# Recognizing a mixed surface on a Flavobacteriales response regulator domain

A hydrophobic patch bordered by polar loops poses a double problem: a binder must cover the nonpolar surface while finding partners for the polar groups it buries nearby. The target here, a response regulatory domain-containing protein from Flavobacteriales, presented such a site to a 66-residue helical minibinder. All structures were predicted, and the outcomes came from scoring their interfaces rather than from experiment.

Target sequence, possibly one domain of the protein: MDNITIGLVDDHEIVRQGLKVLLTKIGTYNVTHEFSSGNDLLAALPVQNSPSLWIIDYSMPGLNGVEVIKALDEMGADYKALLLTQHLDESIINAAYHYGARGFLNKNCSAFDLKYAIENIATTGYNNVVEILKRLRKYDPDPVSLKTEVVILTARERDFLRLVCDERELTYDQMADLMSVSLKSIESYRTALFEKYDIKSKVGLVLFSYKHRLTEPFL

Starting binder: MKKEELKEAQEYLEKVKKEYNEIEKKIKNGEEVSEDELRRYNILEWEIMVLEVLIEKLIKEIEEEQ

Co-folded model of the target and the binder:
Amino acid sequence: MDNITIGLVDDHEIVRQGLKVLLTKIGTYNVTHEFSSGNDLLAALPVQNSPSLWIIDYSMPGLNGVEVIKALDEMGADYKALLLTQHLDESIINAAYHYGARGFLNKNCSAFDLKYAIENIATTGYNNVVEILKRLRKYDPDPVSLKTEVVILTARERDFLRLVCDERELTYDQMADLMSVSLKSIESYRTALFEKYDIKSKVGLVLFSYKHRLTEPFL
Amino acid sequence: MKKEELKEAQEYLEKVKKEYNEIEKKIKNGEEVSEDELRRYNILEWEIMVLEVLIEKLIKEIEEEQ
Repeated sequence: MDNITIGLVDDHEIVRQGLKVLLTKIGTYNVTHEFSSGNDLLAALPVQNSPSLWIIDYSMPGLNGVEVIKALDEMGADYKALLLTQHLDESIINAAYHYGARGFLNKNCSAFDLKYAIENIATTGYNNVVEILKRLRKYDPDPVSLKTEVVILTARERDFLRLVCDERELTYDQMADLMSVSLKSIESYRTALFEKYDIKSKVGLVLFSYKHRLTEPFL
Repeated sequence: MKKEELKEAQEYLEKVKKEYNEIEKKIKNGEEVSEDELRRYNILEWEIMVLEVLIEKLIKEIEEEQ
């Protein structure tokens, strides 16, 4: 096991102390830097002996976790950020990855999910949305509230979503090739789902499929 | 010092567990649970996990100092 150094950004001191203890229990991790706000982190950068990974809470007064990740990206110094969030919201997760987050975790995750995310980012540099949600489904049988929304898919829309949720992170061109259709057909399936279910991004399609158990690996 | 930290953590955990159990009861009874309540439920579950780890460590440290 590599000795992974971690910086923590979380405004709730007692919760942050609990997370430090958890991190030392689940792996060979050393918490080398702590900040109680995003503003304090940004004011201190660049720090001596920068940690391998920053774990950044979303819900903070002042700058939220996504705004912190955006600011880190603007500095251009390849900071590796893992977002902790209570929200499985398309806008939050999409924005985090747009600004270069290397992963996210929902705050209902297990200690094993936290360990997996840290080590995957440390070894591969990135933990994609599908991989994260697949793991949440497998190790956290979270009771999803019964939803009132009825999801009706054509055969082509189902095939499209299966490819959208592929761990390989396929491009739309690659999906078109695999389905033996034009790129315009793929865009039509996307647009139909976007309009029908008020989805705004590829991340949104993945979260939608996860939430409604529409395809592998979220069944 | 550590005894004060332990007491603070235990009191906070009790408060968090009370709220968590109220939401959990609604879920088990099939009552309506809003998106905000589900987000709160997830936050509370996370807090319970990390607080229990902290409390365990503080108890061990207090015992070792005695």

The binder's second helix lay across the target's Val15, Gly18, Leu19, Val21 and Leu22, beside loops bearing Gln86 and Lys107. Every mutation was made in the binder and compared with the reference, the best design so far, initially the starting sequence.

## The second helix and the hydrophobic patch

Round 1 introduced N42Y+M49P, where Asn42 had rested against the target's Asn108 and Met49 against its Leu22. Computed binding fell sharply, and no reliable bound arrangement emerged. Proline lacks the amide hydrogen that a helix needs, making it a suspect, though the bulky tyrosine may have contributed.

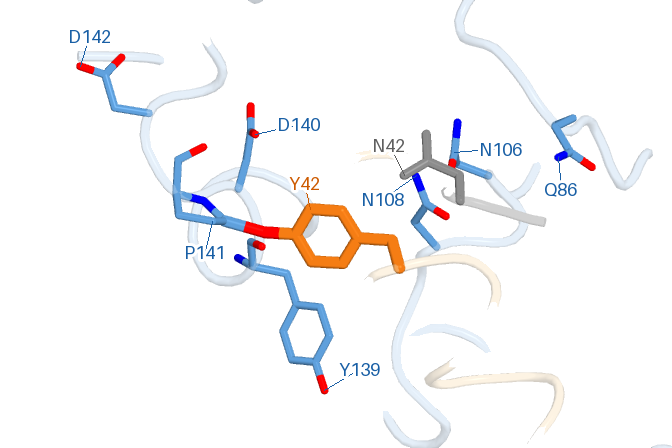
N42Y near the target's Gln86, Asn106 and Asn108, with the old side chain gray, the new one orange and target residues blue. Dashes in these pictures mark polar contacts in a single prediction; some don't hold up in repeat predictions, and the text doesn't count them.

Round 2 combined E8G+M49S+L54E. Glu8 had grazed the target's Ile14, Met49 had met Leu22, and Leu54 had met Gln17. The variant was strongly disfavored by the calculation and could not be placed with confidence. Lost nonpolar surface and a helix loosened by glycine were both plausible causes.

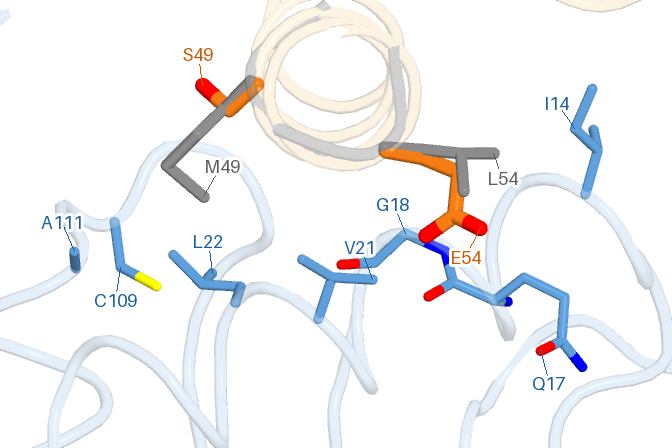
L54E and M49S, overlaid on the earlier pose, near the target's Gln17, Gly18 and Leu22.

In round 3, V50P replaced the valine that sat against the target's Val15, Gly18 and Leu19. It scored far below the reference, with no dependable pose. Proline probably distorted the helix at the center of the contact.

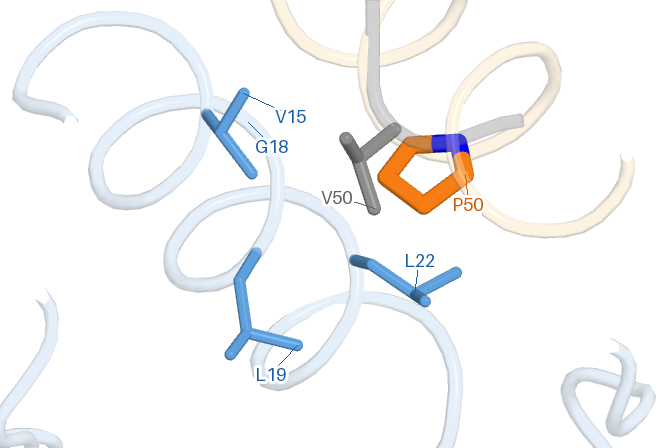
V50P, overlaid on the earlier pose, facing the target's Val15, Gly18 and Leu19.

Round 4 tried V50N at the same nonpolar contact. This was predicted to weaken binding greatly, and the placement was again uncertain. Asparagine is close to valine in size, but its amide would probably have been buried without hydrogen-bond partners.

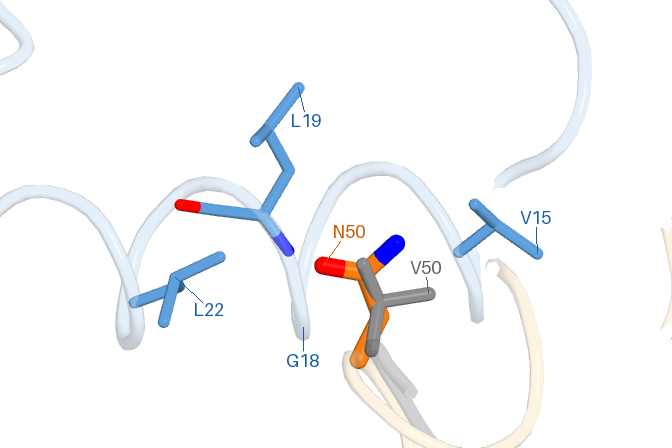
V50N beside the target's Val15, Gly18, Leu19 and Leu22.

Round 5 made V50L+L54Y+K57R, changing that valine, the leucine on the target's Gln17 and the lysine on its Val21. The set was computed to be highly unfavorable and gave no convincing complex. Gly18, having no side chain, lets a helix approach closely, so larger residues at 50 and 54 may have crowded the fit.

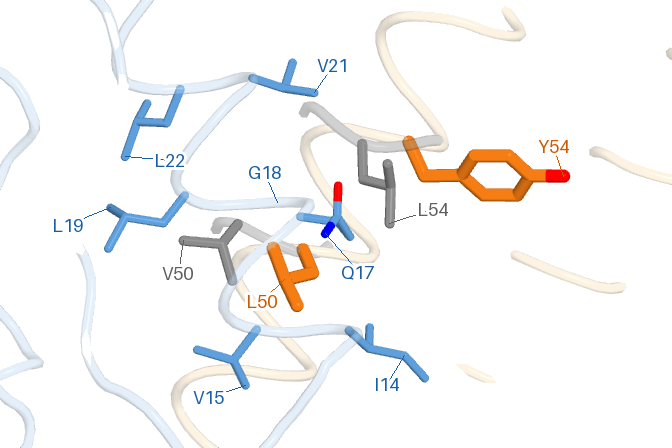
V50L and L54Y opposite the target's Val15, Gln17, Gly18 and Leu19.

## The flanks of the patch

Round 6 paired A9Y+K57M. Ala9 had only brushed the target's Ile14, while Lys57 had lain on Val21. Computed binding dropped steeply, leaving the pose unresolved. Tyrosine may not have fitted in alanine's space, but this round alone could not separate the mutations.

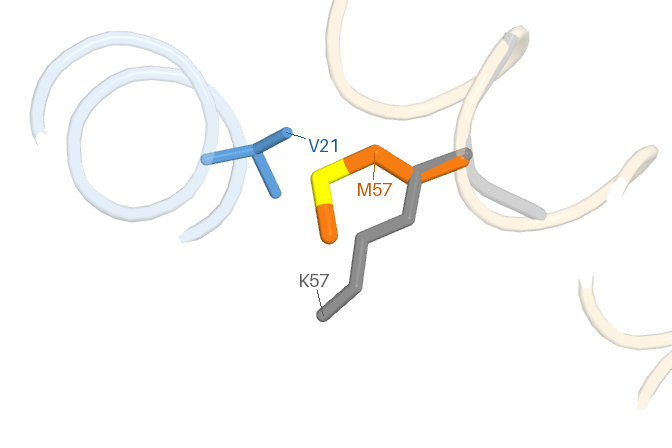
K57M, overlaid on the earlier pose, beside the target's Val21.

Round 7 brought Y12Q+N42K+W46M. Tyr12 had hydrogen-bonded to the target's His12 and touched Ile14, Asn42 had touched Asn108, and Trp46 had nestled among Leu19, Leu84, Lys107 and Cys109. The variant scored far below the reference, without a trustworthy pose. Losing the aromatic rings probably left gaps, and the new lysine may have been repelled by the target's Lys107.

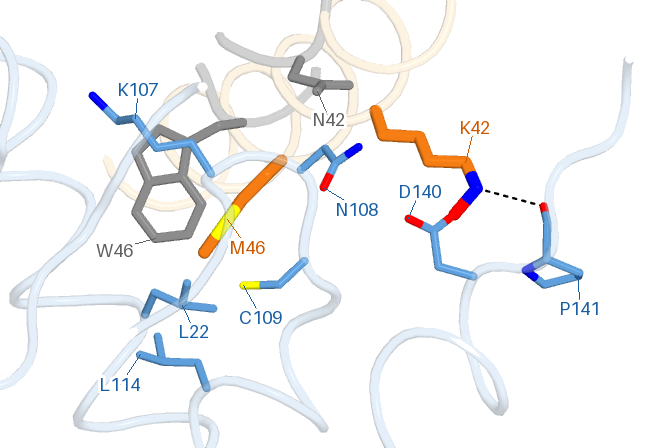
W46M and N42K near the target's Lys107, Asn108 and Cys109.

In round 8, E45R+L54R replaced a glutamate that skimmed the target's Asn108 and the leucine against its Gln17. The pair was disfavored by the calculation, though less severely, and its position was uncertain. Long cationic side chains may have suited poorly a site already bearing Lys25 and Lys107.

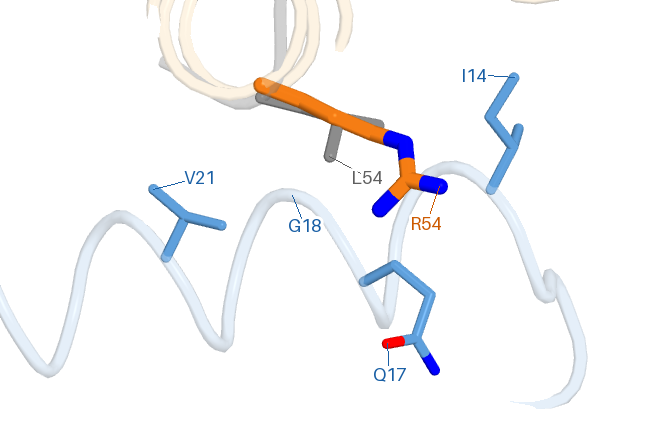
L54R near the target's Ile14, Gln17, Gly18 and Val21.

Round 9 tested E45W alone, at that glancing contact with Asn108. It was predicted to weaken binding greatly, and no clear pose remained. The slight original contact did not explain so large an effect, although the neighboring loop may have lacked room for an indole.

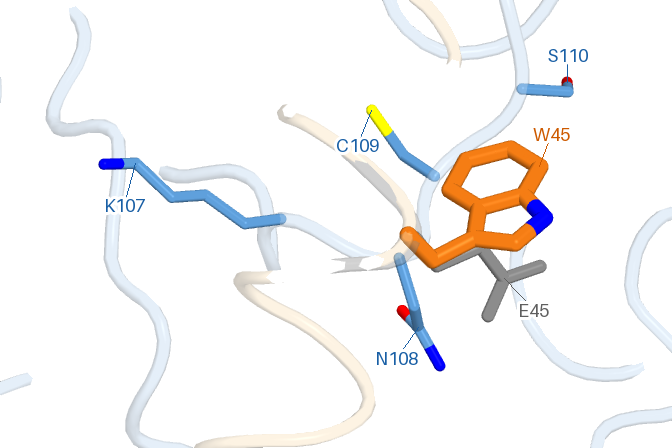
E45W, overlaid on the earlier pose, beside the target's loop from Lys107 to Ser110.

Round 10 made W46L+V53A, shrinking the tryptophan that reached the target's Leu19 and Leu84 and the valine on its Val21 and Leu22. Computed binding went far down, with no reliable placement. Leucine probably could not fill the tryptophan's space, though neither mutation was isolated.

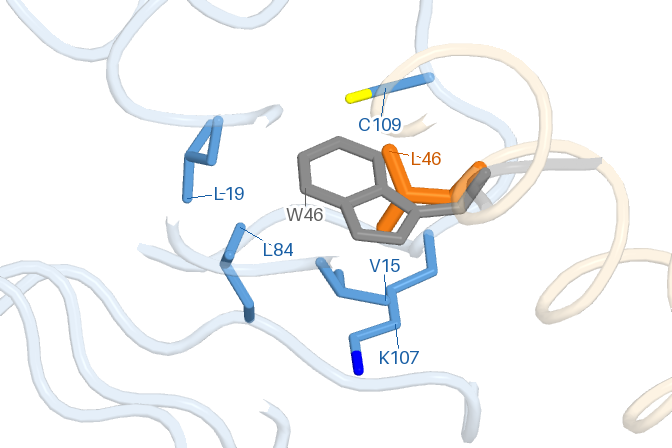
W46L, overlaid on the earlier pose, among the target's Leu19, Leu84, Lys107 and Cys109.

Round 11 applied K57M alone to the lysine on the target's Val21. The variant scored about level with the reference and was not kept. Methionine held the same contact, and the binder's Leu54 now touched Gly18. An aliphatic chain apparently sufficed here, which pointed to A9Y as the likelier problem in round 6.

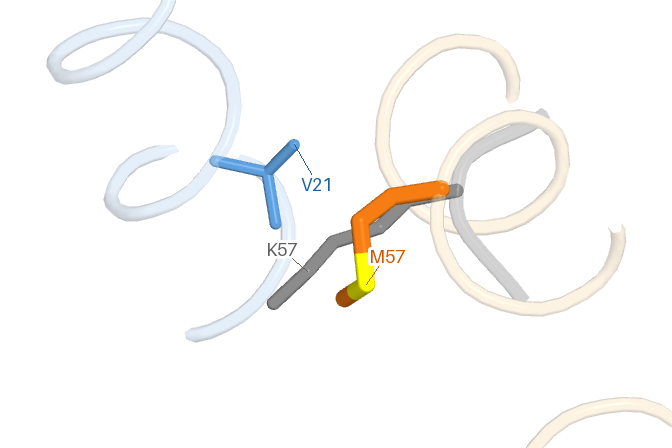
K57M next to the target's Val21.

Round 12 joined L51F+E56D. Leu51 had leaned on the target's Ile14, and Glu56 had formed a salt bridge with Lys25. The calculation strongly disfavored the pair and gave no credible pose. Phenylalanine may have crowded Ile14, or the shorter aspartate may have fallen short of the lysine.

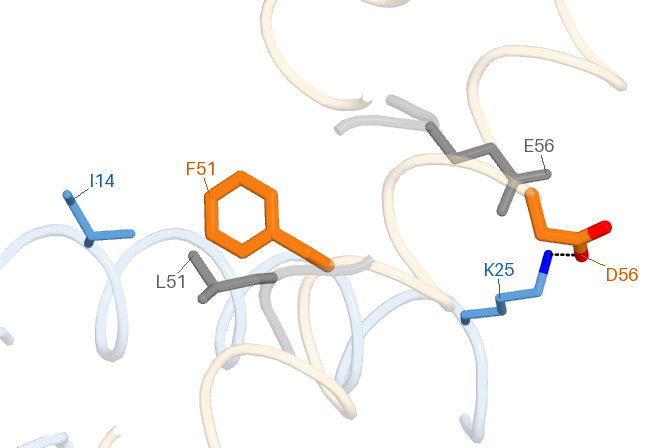
L51F and E56D with the target's Ile14 and Lys25.

## The polar loops and the rim

Round 13 introduced I43E, where isoleucine had lain against the target's Gln86. Computed binding rose sharply, and this variant became the reference. Glu43 lay along the target's Lys107 and formed a salt bridge with it, while the binder's Asn42 gained a hydrogen bond to Asn106 and Leu54 reached Gly18. A carboxylate evidently suited these polar, cationic surroundings better than a hydrocarbon.

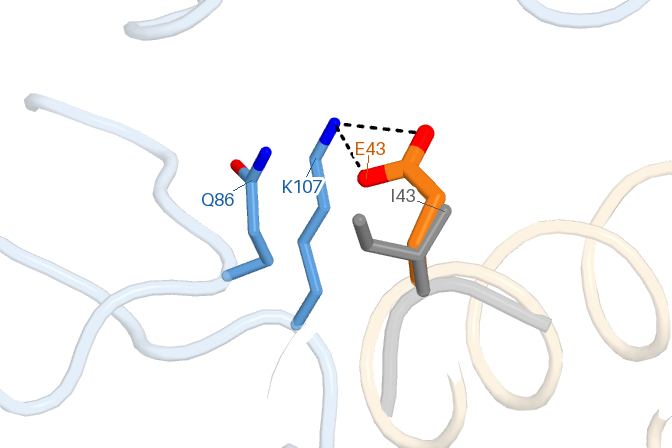
I43E with the target's Gln86 and Lys107.

Round 14 added Y12R+M49H. Tyr12 had engaged the target's His12 and Ile14, and Met49 had covered Leu22 and Ala111. The variant scored far below the new reference and could not be docked confidently. Both mutations put more polar groups against hydrophobic surface, a likely cost.

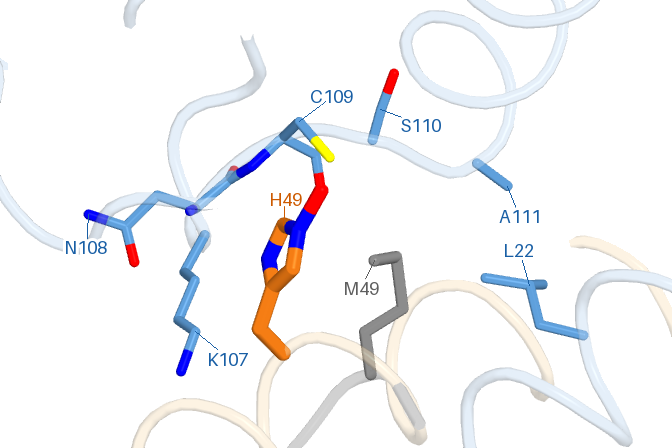
M49H near the target's Leu22, Cys109 and Ala111.

In round 15, V53D+K57R altered the valine on the target's Val21 and Leu22 and the lysine on Val21. The pair was computed to be very unfavorable, with an indeterminate pose. Aspartate was the stronger suspect, since stripping water from a charge against aliphatic side chains is expensive.

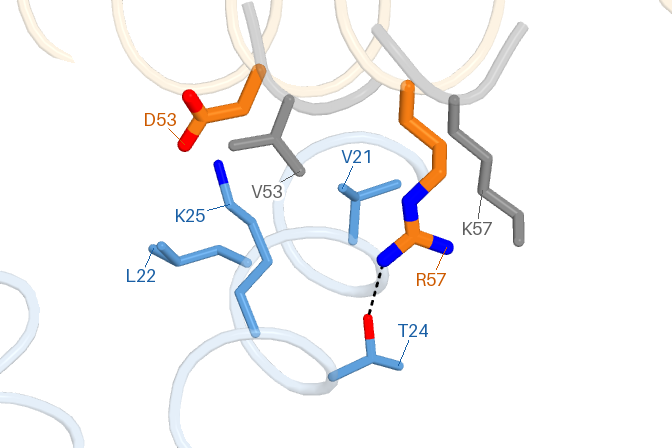
V53D and K57R near the target's Val21, Leu22, Thr24 and Lys25.

Round 16 combined E45N+K57R, with Glu45 by then resting on the target's Asn108 and Lys57 still on Val21. The pair was predicted to strengthen binding and became the reference. Asn45 kept its contact and hydrogen-bonded to the backbone of Lys107, while Arg57 stayed on Val21. The binder's Asn42 reached Lys107 and Met49 reached Ser110, although Tyr12 lost its hydrogen bond to His12. A compact amide may have fitted the loop better than arginine or tryptophan had, but the gain belonged to the pair. Arg57 was evidently tolerable, shifting suspicion to its companions in rounds 5 and 15.

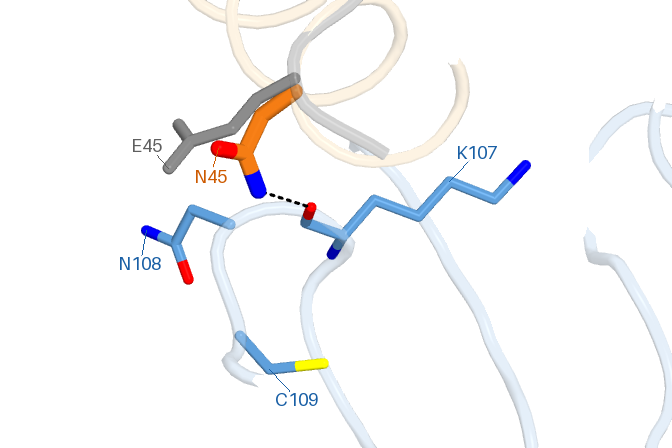
E45N beside the target's Lys107, Asn108 and Cys109.

Round 17 made E47Q+L54P+E56Q. Glu47 had touched the target's Val15, Leu54 now lay on Ile14 and Gly18, and Glu56 had paired with Lys25. Computed binding went down heavily. Gln47 retained Val15 and Pro54 met Gly18 and Val21, but Gln56 found no lasting partner. The binder's Val53 shifted from Val21 toward Lys25, Trp46 reached Leu114, and Tyr12 recovered its hydrogen bond. The lost salt bridge and a proline-strained helix probably outweighed these additions.

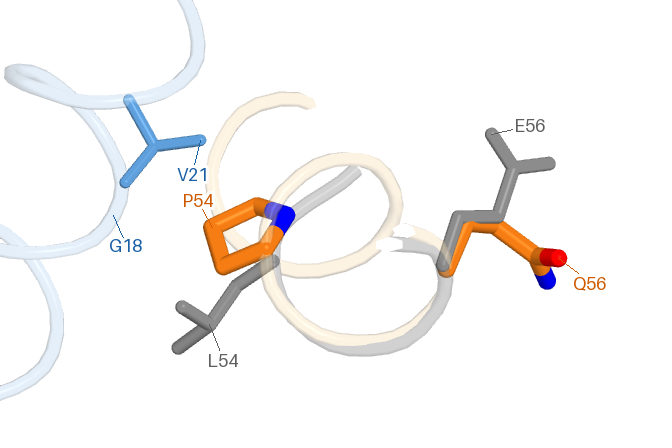
L54P and E56Q, with the old binder overlaid on the new pose, and the target's Gly18 and Val21.

Round 18 tested R39D+L51T+V53A. Arg39 had lain against the target's Gln86 and His87, Leu51 against Ile14, and Val53 against Val21 and Leu22. The set was favored by the calculation and carried forward. Asp39 kept its neighbors and hydrogen-bonded to His87, Thr51 only grazed Ile14, and Ala53 retained valine's contacts. The binder's Tyr12 bonded to His12 again, Leu38 reached Leu146, and Asn45 bonded to the backbone of Cys109. However, Glu43 lost its salt bridge and Leu54 left Gly18. Smaller side chains and less positive charge may have let the helix settle, though no single mutation could be credited. Tolerance of Ala53 here also made W46L the likelier culprit in round 10.

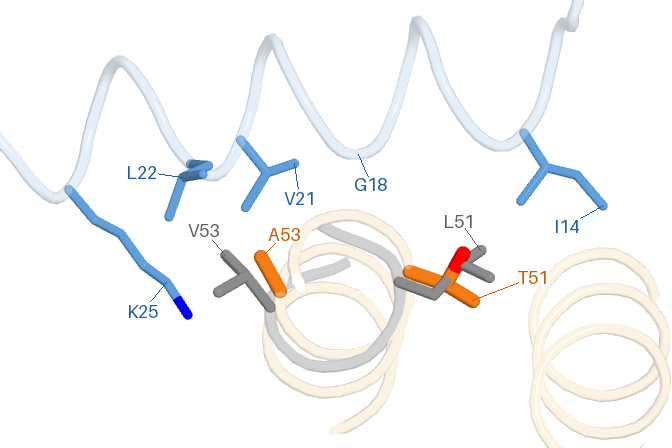
V53A and L51T, with the old binder overlaid on the new pose, near the target's Ile14, Val21 and Leu22.

## The interface as a whole

The best design carried R39D+I43E+E45N+L51T+V53A+K57R. It scored far above the start, with a confidently predicted interface.

Final binder: MKKEELKEAQEYLEKVKKEYNEIEKKIKNGEEVSEDELDRYNELNWEIMVTEALIERLIKEIEEEQ

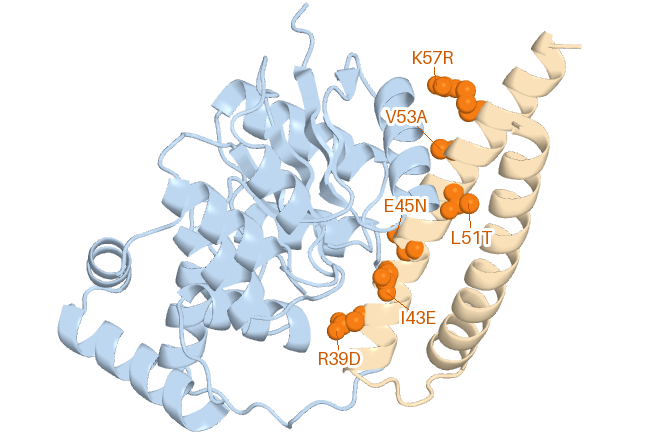
The final complex, with the target pale blue, the binder pale orange and side chains that differ from the start as orange spheres.

The predictions favored a nonpolar center on an unbroken helix: the binder's Trp46 reaching the target's Leu19, Leu84 and Leu114, Met49 on Leu22, a compact Val50 over Gly18, and a small hydrophobic residue at 53. Tyr12 and Leu54 flanked this center, and every variant that replaced either scored lower, though always alongside other mutations.

Toward the loops, the calculation favored acids and small amides: the binder's Asp39 at His87, Glu43 beside Lys107, and Asn42 and Asn45 bonding to the loop backbones. I43E was the only gain traced to a single mutation, although its salt bridge did not persist. At the opposite rim, Glu56 paired with the target's Lys25, and position 57 accepted long side chains over Val21, with Arg57 also bonding to Thr24.

The predictions argued against proline in the binding helix, polar groups at 49, 50 or 53, a smaller residue at 46, and added bulk at 45 or probably 9. Only the changes at 50 and 45 had been tested singly, so the other cautions remained inferences from combined mutations.